The target is a nucleoside phosphorylase domain-containing protein from Agaricomycetes.

Target sequence: MKDTLTDANFPKTAHQRVYHLGIRHGEVANRIITVGTPSRARIIAQYLDKNPQPFEVSSERGFLTITGRYLGVPLSIISIGMGSPNMDFFVREVRECLRGDMIIVRLGSCGALIDVPVGSVVVPKACISVNRNLDFDFVHPGNQGSEPPYRISKPVSADQALHQKLVRALEIAKPADWSGSILPGSVNASADSFYSSQGRQTTFPDHNSGLIEELLRSTPDLATLEMETFHLYHLAACWTGRSTARPDSTPPVTAGPVKPVTSGPMSSAPHAPASSPLSETSIIRAAGVQMIFAARLSKDFITPAQVTFAENWTGKAVLDALAGFEIAPEHLDEERGSVWESQS

Starting binder: SRRPTRDDLEEFLERAEEVVEESGNPEAAARARALIEEAREAAAESDDDDAVGSEEVRDLVDMIFLLAASKLGLRYDEDNRRLFRLWRLLRR

Structure prediction before any mutation:
């Protein structure tokens, strides 16, 4: 029988594992790539340093976390499935398992609304959300009153520094014989349905025939549709400047009564006081990279061979960008006791 | 967290040249040599270390690193450990 009590508001197992992702402190690093499938996560993970061997955990709910080093830099690759609820589990539960800054890149796939070949890569400067409005009467639409069938959010921006780093890394990495282009100035729409809120025509009466036109009219630079990245940008913006010390869970050991101490026992100090403290504030920086798998205007769809090739070169480019993204030491979680700990 | 010096930059560039010489990618190697020369020229515009900390030099160092990691076979190993430390210092 499990120890039943950690926090009913934020459930954890008896072993301090968060409820959905199944990770705990020390199992996720400050630099993170999130993807939608385990196969993409494993393609990216092949580039991780072999020593120390990457850590891996899978949850009952299908989340896969791989944490290791790339070019000596700690980072995590996390497969979260599809949809904004999974993105919400991911951001919130990682926050609870990690002290310091979170630098998150979503490497995803998308549909293009603009005339570009499949295999082109989008780095969205901002995201909007497109949500089915359940207060609209889809059963009897003539009774709709003032409610629209879909709601379109205001845009939320990517982290500018991370965005620019990704664009540079992708432009350097793009293979000379790859036919797609890199599109850094675009806006992405994250929809709550692959079908209705993305303007697809199915056998359901979704009242969406004008939706794509409305999106293009109302959102300058709109180029792509997918289902997750807005929520990442939104939660990153909502976090701004919050402390990683959690009230009412446990006192932070590193914060101490007066000055935080984290020094390991390998120092000869008699009263092993903590080393340099983590900052009491942190930031979540978010950006996305999206491979165009489907083009709505040409009706083309990417081939499996092109998918594999794109995942390899874009995945490596994202790893290079994150390895090169500076995080001040006071904004990094502790290496001691982590799954990426190495002998120095 | 010391500030980088012109000697730090020159050592980084010399180690980057070693990566270039060992690579099997002639087109990427030519690009890297051009960036390395541009970084030396940018740093030489001043007699002190102020040019080393400039945005121009930081961008060039970052591009050299990304090109080496992406296309020139840069590996994280004992031979390159100093290069990685210099890169992190110079891009700050």
């Amino acid at each position: 029988m499990k120890d039943t009590l950690t926090d009913a508001n934020f459930p954890k197992t008896a072993h301090q594992r968060v409820y959905h992702l199944g990770i705990r402190h020390g199992e996720v690093a400050n630099r993170i790539i999130t993807v939608g499938t385990p196969s993409r996560a494993r393609i990216i993970a092949q580039y991780l340093d072999k020593n120390p061997q990457p850590f891996e955990v899978s949850s009952e709910r299908g989340f896969l976390t791989i944490t290791g080093r790339y070019l000596g830099v700690p980072l995590s690759i996390i497969s979260i499935g599809m949809g904004s609820p999974n993105m919400d589990f991911f951001v919130r539960e990682v926050r609870e398992c990690l002290r310091g800054d979170m630098i998150i890149v979503r490497l995803g796939s998308c549909g293009a609304l603009i005339d570009v070949p499949v295999g082109s890569v989008v780095v969205p400067k901002a995201c909007i959300s497109v949500n089915r409005n359940l207060d609209f009467d889809f059963v009897h639409p003539g009774n709709q009153g003032s409610e629209p069938p879909y709601r379109i959010s205001k845009p939320v921006s990517a982290d500018q520094a991370l965005h620019q780093k990704l664009v540079r890394a992708l432009e350097i990495a793009k293979p000379a014989d790859w036919s797609g282009s890199i599109l850094p100035g675009s806006v992405n729409a994250s929809a709550d349905s692959f079908y209705s809120s993305q303007g697809r025509q199915t056998t359901f009466p979704d009242h969406n025939s004008g939706l794509i036109e409305e999106l293009l009219r109302s959102t300058p630079d709109l180029a792509t549709l997918e289902m997750e990245t807005f929520h990442l940008y939104h939660l990153a913006a909502c976090w701004t400047g919050r402390s990683t010390a959690r009230p009412d869970s446990t006192p932070p050991v590193t914060a101490g009564p007066v000055k935080p101490v984290t020094s390991g026992p390998m120092s000869s100090a008699p009263h092993a006081p903590a080393s340099s403290p983590l900052s009491e504030t942190s930031i979540i920086r978010a950006a996305g990279v999206q491979m165009i798998f489907a083009a709505r205007l040409s009706k083309d769809f990417i081939t499996p061979a092109q998918v594999t090739f794109a995942e390899n070169w874009t995945g490596k480019a994202v790893l290079d960008a994150l390895a090169g993204f500076e995080i001040a030491p006071e904004h990094l979680d502790e290496e001691r006791g982590s799954v990426w700990e190495s002998q120095s | 967290s010391r500030r980088p010096t012109r000697d730090d930059l020159e050592e980084f560039l010399e180690r980057a040249e070693e990566v270039v010489e060992e690579s099997g990618n002639p087109e990427a190697a030519a690009r890297a040599r051009a960036l390395i020369e541009e970084a030396r020229e940018a740093a030489a515009e001043s007699d002190d270390d102020d040019a080393v900390g400039s945005e121009e030099v930081r961008d060039l160092v970052d591009m050299i690193f990304l090109l080496a990691a992406s296309k020139l076979g840069l590996r994280y190993d004992e031979d390159n450990r100093r290069l990685f430390r210099l890169w992190r210092l110079l891009r700050r």

All structures and binding outcomes here come from computation, not from measurement.

The first step edits the binder with K71R, and predicted affinity falls. The lysine rests against target A173 and hydrogen-bonds to the backbone of K174. Arginine keeps the A173 contact but bonds to the backbone of target I172 instead. Since the charge is unchanged, lysine's smaller tip may simply fit this spot better.

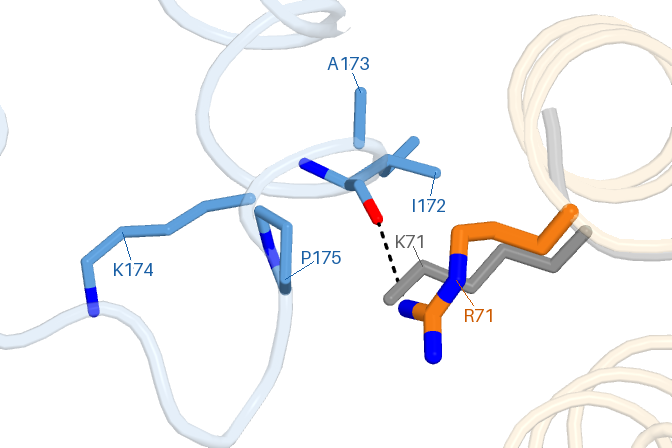
K71R beside target I172, A173 and K174, with the old side chain in gray, the new one in orange and target residues in blue. Each close-up shows one of several predicted models, with close polar atoms joined by dashes; some don't hold up in repeat predictions, and the text doesn't count them.

Step 2 tries R15L on the starting design, and computed binding goes down sharply. Neither side chain at this helix 1 position holds a contact with the target. Elsewhere, binder R91 loses its hydrogen bond to target G324 and its packing against E326, but the contacts do not explain how the edit causes this.

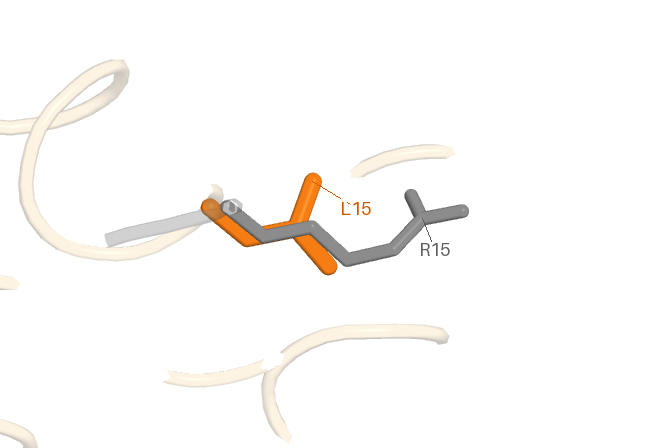
R15L, with the old binder laid onto the new pose and no target residue near enough to draw.

D47E/M63Q/R81I/R91T, in step 3, is strongly disfavored by the calculation. Binder positions 47 and 81 have no lasting target contact before or after. Q63 keeps methionine's contact with target R168 and adds I172, while T91 gives up arginine's hydrogen bond to target G324 and salt bridge with E326. No single edit can be blamed.

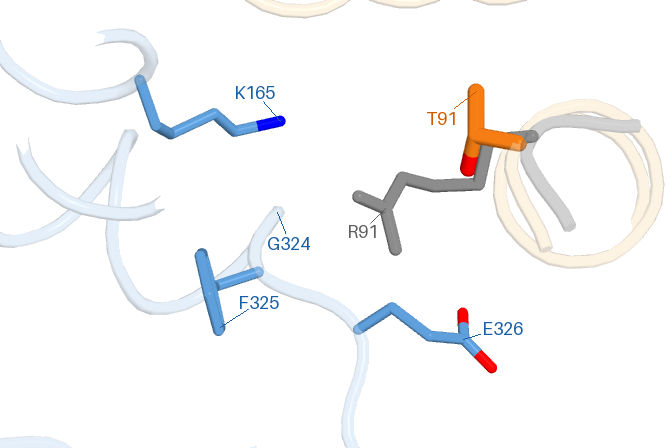
R91T near target K165, G324 and E326.

With L67Y/K71Y/L74F/R91K in step 4, predicted affinity is much lower. The variant cannot be placed reliably on the target, so its contacts are unknown. In the running best, L67 and K71 lie against target I172 and A173 respectively, and two bulky tyrosines might crowd that patch.

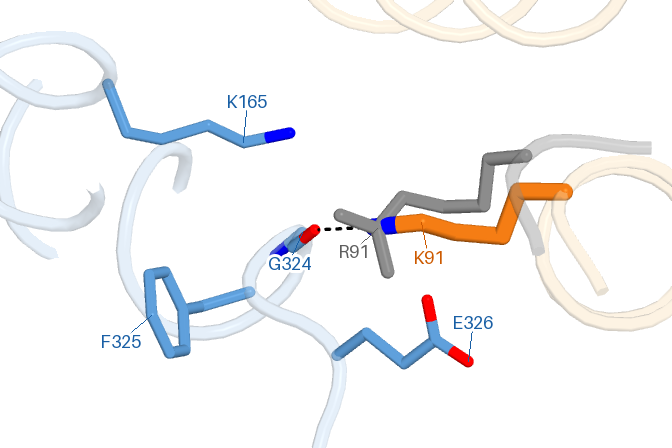
R91K near target K165, G324 and E326.

Step 5 takes L74F alone, and the predicted effect is negative. This loop leucine only grazes target L71, whereas phenylalanine packs against it. Other contacts shift too, and binder L66 loses touch with target D320. The larger ring may alter how the binder sits, so a local gain need not help the whole interface.

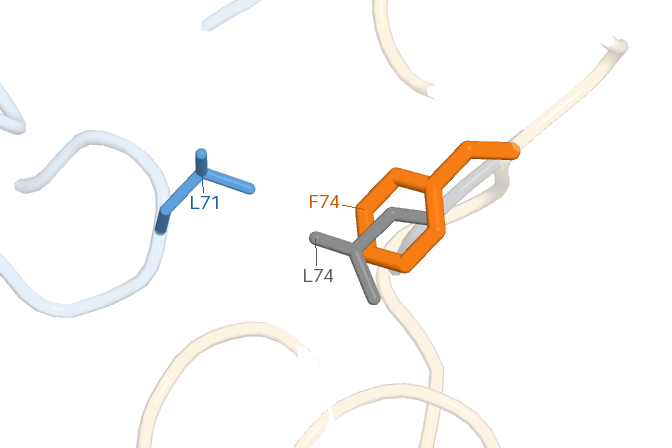
L74F beside target L71.

Step 6 combines D62A/M63F/L66Y/R88M, and predicted affinity falls steeply. No dependable pose emerges. In the running best, D62 forms salt bridges with target K165 and R168, and L66 sits among target R168, A169, I172 and D320. Removing the acid or burying a tyrosine hydroxyl could each be costly, though neither is tested alone.

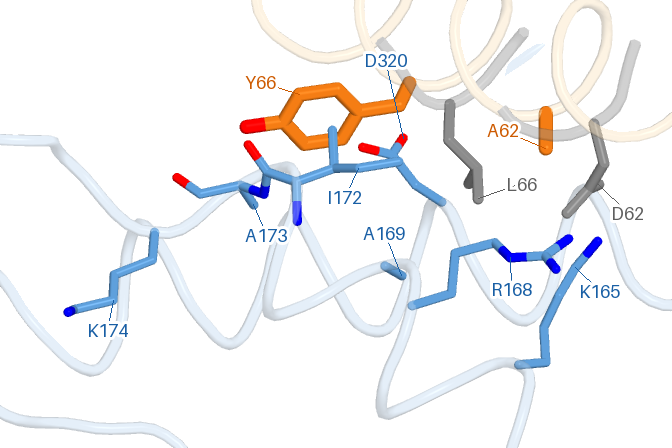
L66Y and D62A, laid onto the earlier design's pose, near target K165, R168, I172 and D320.

In step 7, M63Q/F84V makes predicted affinity rise, and the variant replaces the starting design as the running best. On helix 4, Q63 reaches target I172 as well as R168. On helix 5, the small V84 only brushes target L71, where phenylalanine had packed, and binder F65 now meets that leucine. Binder D62 loses its salt bridge with target R168. The helices may be settling differently, but the credit cannot be divided between the two edits.

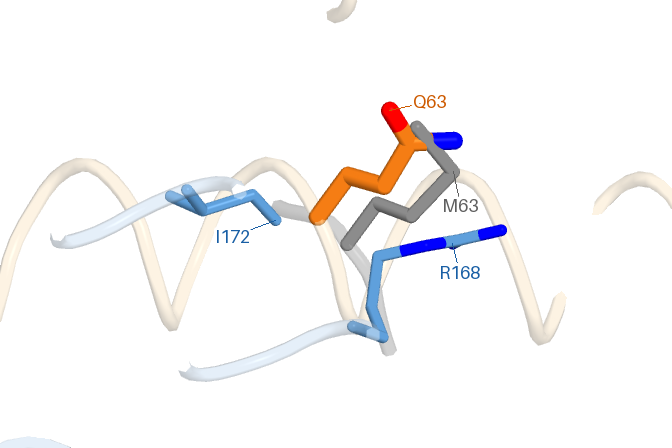
M63Q beside target R168 and I172.

Step 8 adds R91Q, and computed binding goes up, so the edit is carried forward. The arginine hydrogen-bonds to the backbone of target G324 but also brings a positive charge close to target K165. Neutral glutamine makes only light contact with K165, G324 and E326, and binder D62 regains its salt bridge with target R168. Relief of charge repulsion plausibly outweighs the lost hydrogen bond.

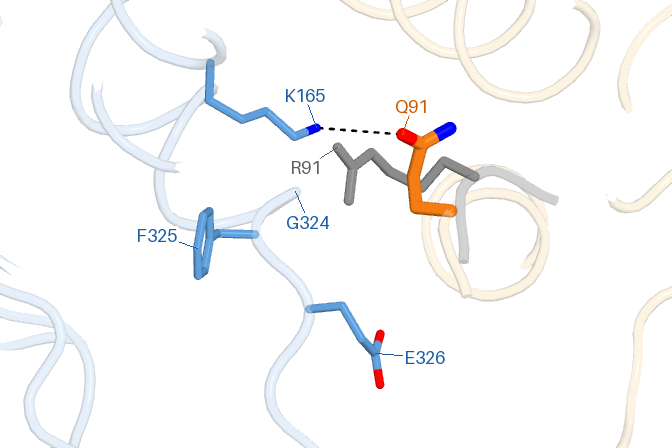
R91Q near target K165, G324 and E326.

The predicted effect of step 9, R31E/L66Q/L67R/K71H, is strongly negative. The model finds no trustworthy arrangement for the complex. Binder R31 had only skimmed target I172, but both leucines had packed against it. Putting polar and charged side chains around that hydrophobic residue is a likely contributor.

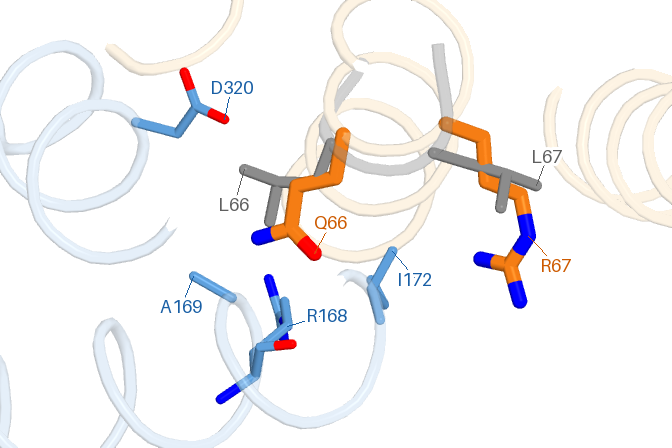
L66Q and L67R, laid onto the earlier design's pose, near target R168, A169, I172 and D320.

Step 10 pairs K71R/Y76A, and predicted affinity is far lower. Arginine stays against target A173 but lacks lysine's hydrogen bonds to the backbone of I172 and K174. In the binder's loop, alanine retains little of tyrosine's packing against target D49, L71 and G72. Both losses may matter, and a new salt bridge from binder R81 to target D49 does not rescue the variant.

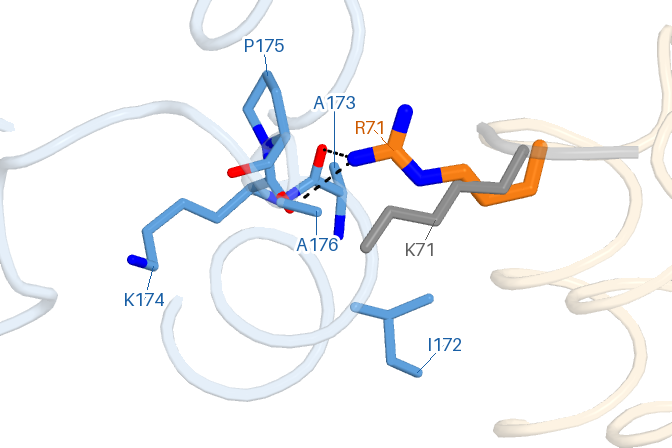
K71R beside the target stretch from I172 to A176.

For D59S/L66I/K71R/V84L in step 11, computed binding goes down a long way. The pose is too uncertain to read. Serine cannot reproduce the salt bridge from binder D59 to target R168, and isoleucine changes the shape presented to target A169 and I172. The set also includes K71R, already disfavored alone.

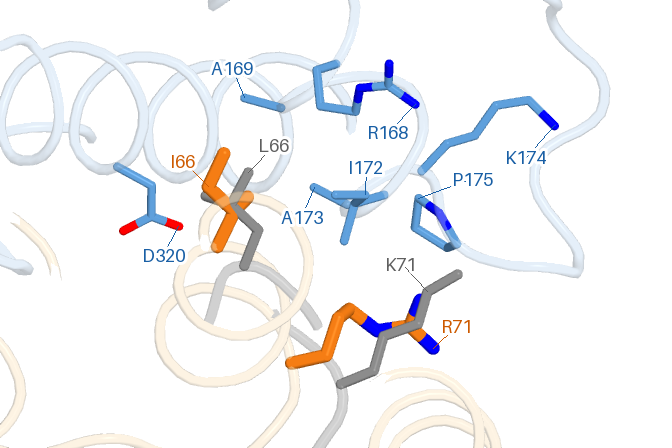
L66I and K71R near target R168, I172, A173 and K174.

Step 12, D59E/Q63K/L66F/W87Q, is favored by the calculation and becomes the running best. F66 keeps leucine's contacts with target R168, A169, I172 and D320 and extends to K165 and A321. Q87 lies against target G324, as tryptophan did, and adds a hydrogen bond to its backbone. E59 still touches target R168, without the salt bridge, and K63 stays on target I172. The broader ring and the new hydrogen bond are plausible sources of the gain, but it belongs to the four edits together.

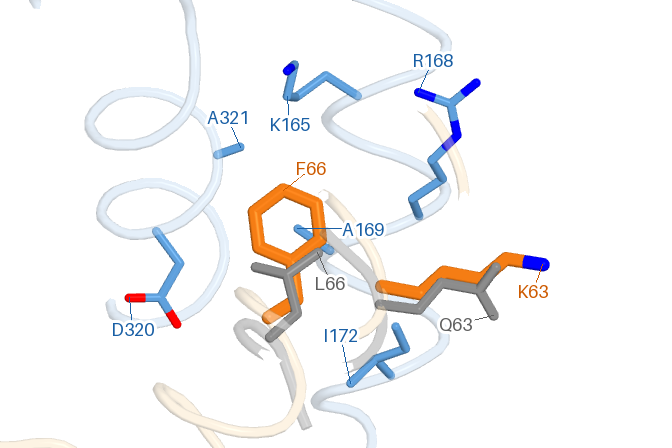
L66F and Q63K near target K165, R168, A169, I172, D320 and A321.

Step 13 introduces A69Y/S70Y/Y76M/R88Y, and predicted affinity falls heavily. The variant has no reliable placement. In the running best, A69 hydrogen-bonds through its backbone to target K316 and S70 sits against target A173, so tyrosines may be too large for such close approaches. The set also removes the ring that covers target L71 and G72.

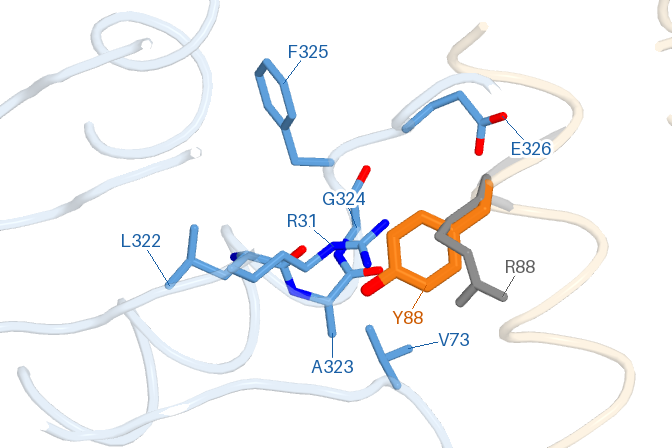
R88Y, laid onto the earlier design's pose, near target R31, V73, G324 and E326.

Q91T, in step 14, leaves predicted affinity about the same, and the running best keeps Q91. Both side chains hydrogen-bond to target K165, which suggests that a neutral polar group of either length can serve here. It also makes T91 a less likely cause of the drop in step 3, although its surroundings differed there.

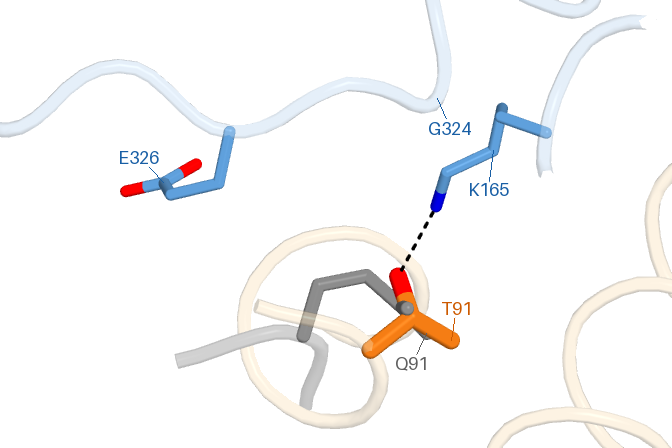
Q91T near target K165, G324 and E326.

Step 15 makes K71I/Y76F, which the calculation strongly disfavors. No clear pose is predicted. Isoleucine has no amine to bond with the backbone of target K174, and phenylalanine removes the hydroxyl from the ring beside target L71 and G72. Either polar group, or both, could be important.

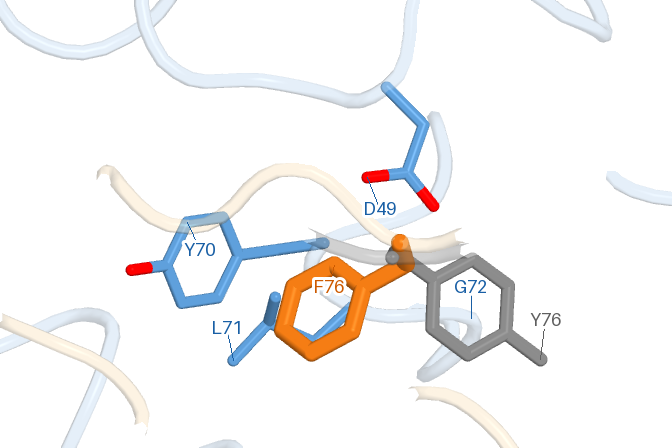
Y76F, laid onto the earlier design's pose, near target D49, L71 and G72.

With K63Y in step 16, computed binding goes down sharply. Lysine had lain against target I172, and the tyrosine variant cannot be positioned with confidence. Methionine, glutamine and lysine, all accommodated here, are flexible and unbranched near the backbone, so a rigid ring may not fit.

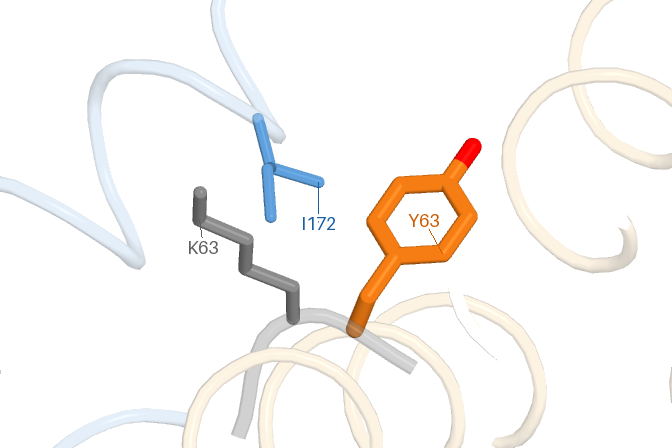
K63Y, laid onto the earlier design's pose, beside target I172.

Step 17 reverses a charge with E59R, and predicted affinity is much lower. Glutamate had rested against target R168, while the variant yields no convincing pose. Repulsion between the two arginines is the natural inference.

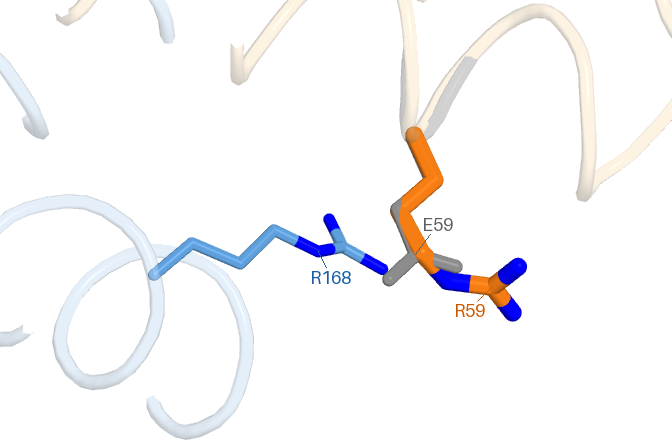
E59R, laid onto the earlier design's pose, beside target R168.

The best design overall is the one from step 12. It carries D59E/M63K/L66F/F84V/W87Q/R91Q relative to the start, and its predicted affinity is far higher, with a confidently modelled interface.

Final binder: SRRPTRDDLEEFLERAEEVVEESGNPEAAARARALIEEAREAAAESDDDDAVGSEEVRELVDKIFFLAASKLGLRYDEDNRRLVRLQRLLQR

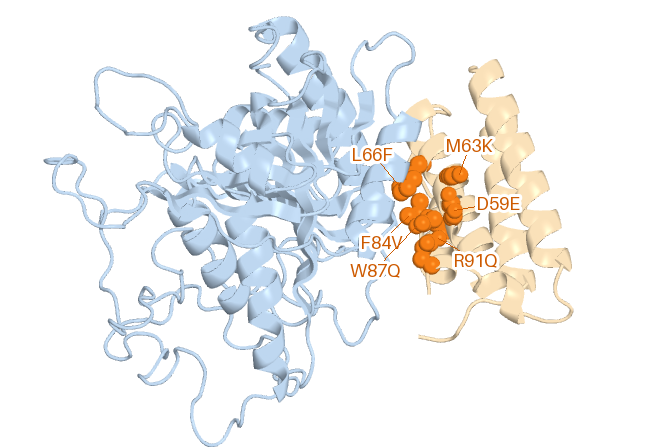
The final complex, with the target in pale blue, the binder in pale orange and side chains that differ from the start as orange spheres.

The predictions favor a binder that lays helix 4 along the target helix from K165 to A173. At the center, they favor hydrophobic side chains, phenylalanine at binder position 66 and leucine at 67, with a flexible chain at 63, all meeting target I172. Acids at binder 59 and 62 complement the basic patch of target K165 and R168. Further along, the best design keeps small residues at 69 and 70 and a lysine at 71 that bonds to the target backbone.

Beside that helix, binder F65, Y76 and V84 cover target L71, glutamine at 87 bonds to the backbone of target G324, and a neutral polar residue at 91 suits target K165. Single edits argue against arginine at binder 59, 71 or 91, tyrosine at 63, phenylalanine at 74 and, for unclear reasons, leucine at 15. With less certainty, because the edits came in groups, the predictions also disfavor polar replacements at 66 and 67, bulky ones at 69 and 70, and the loss of Y76.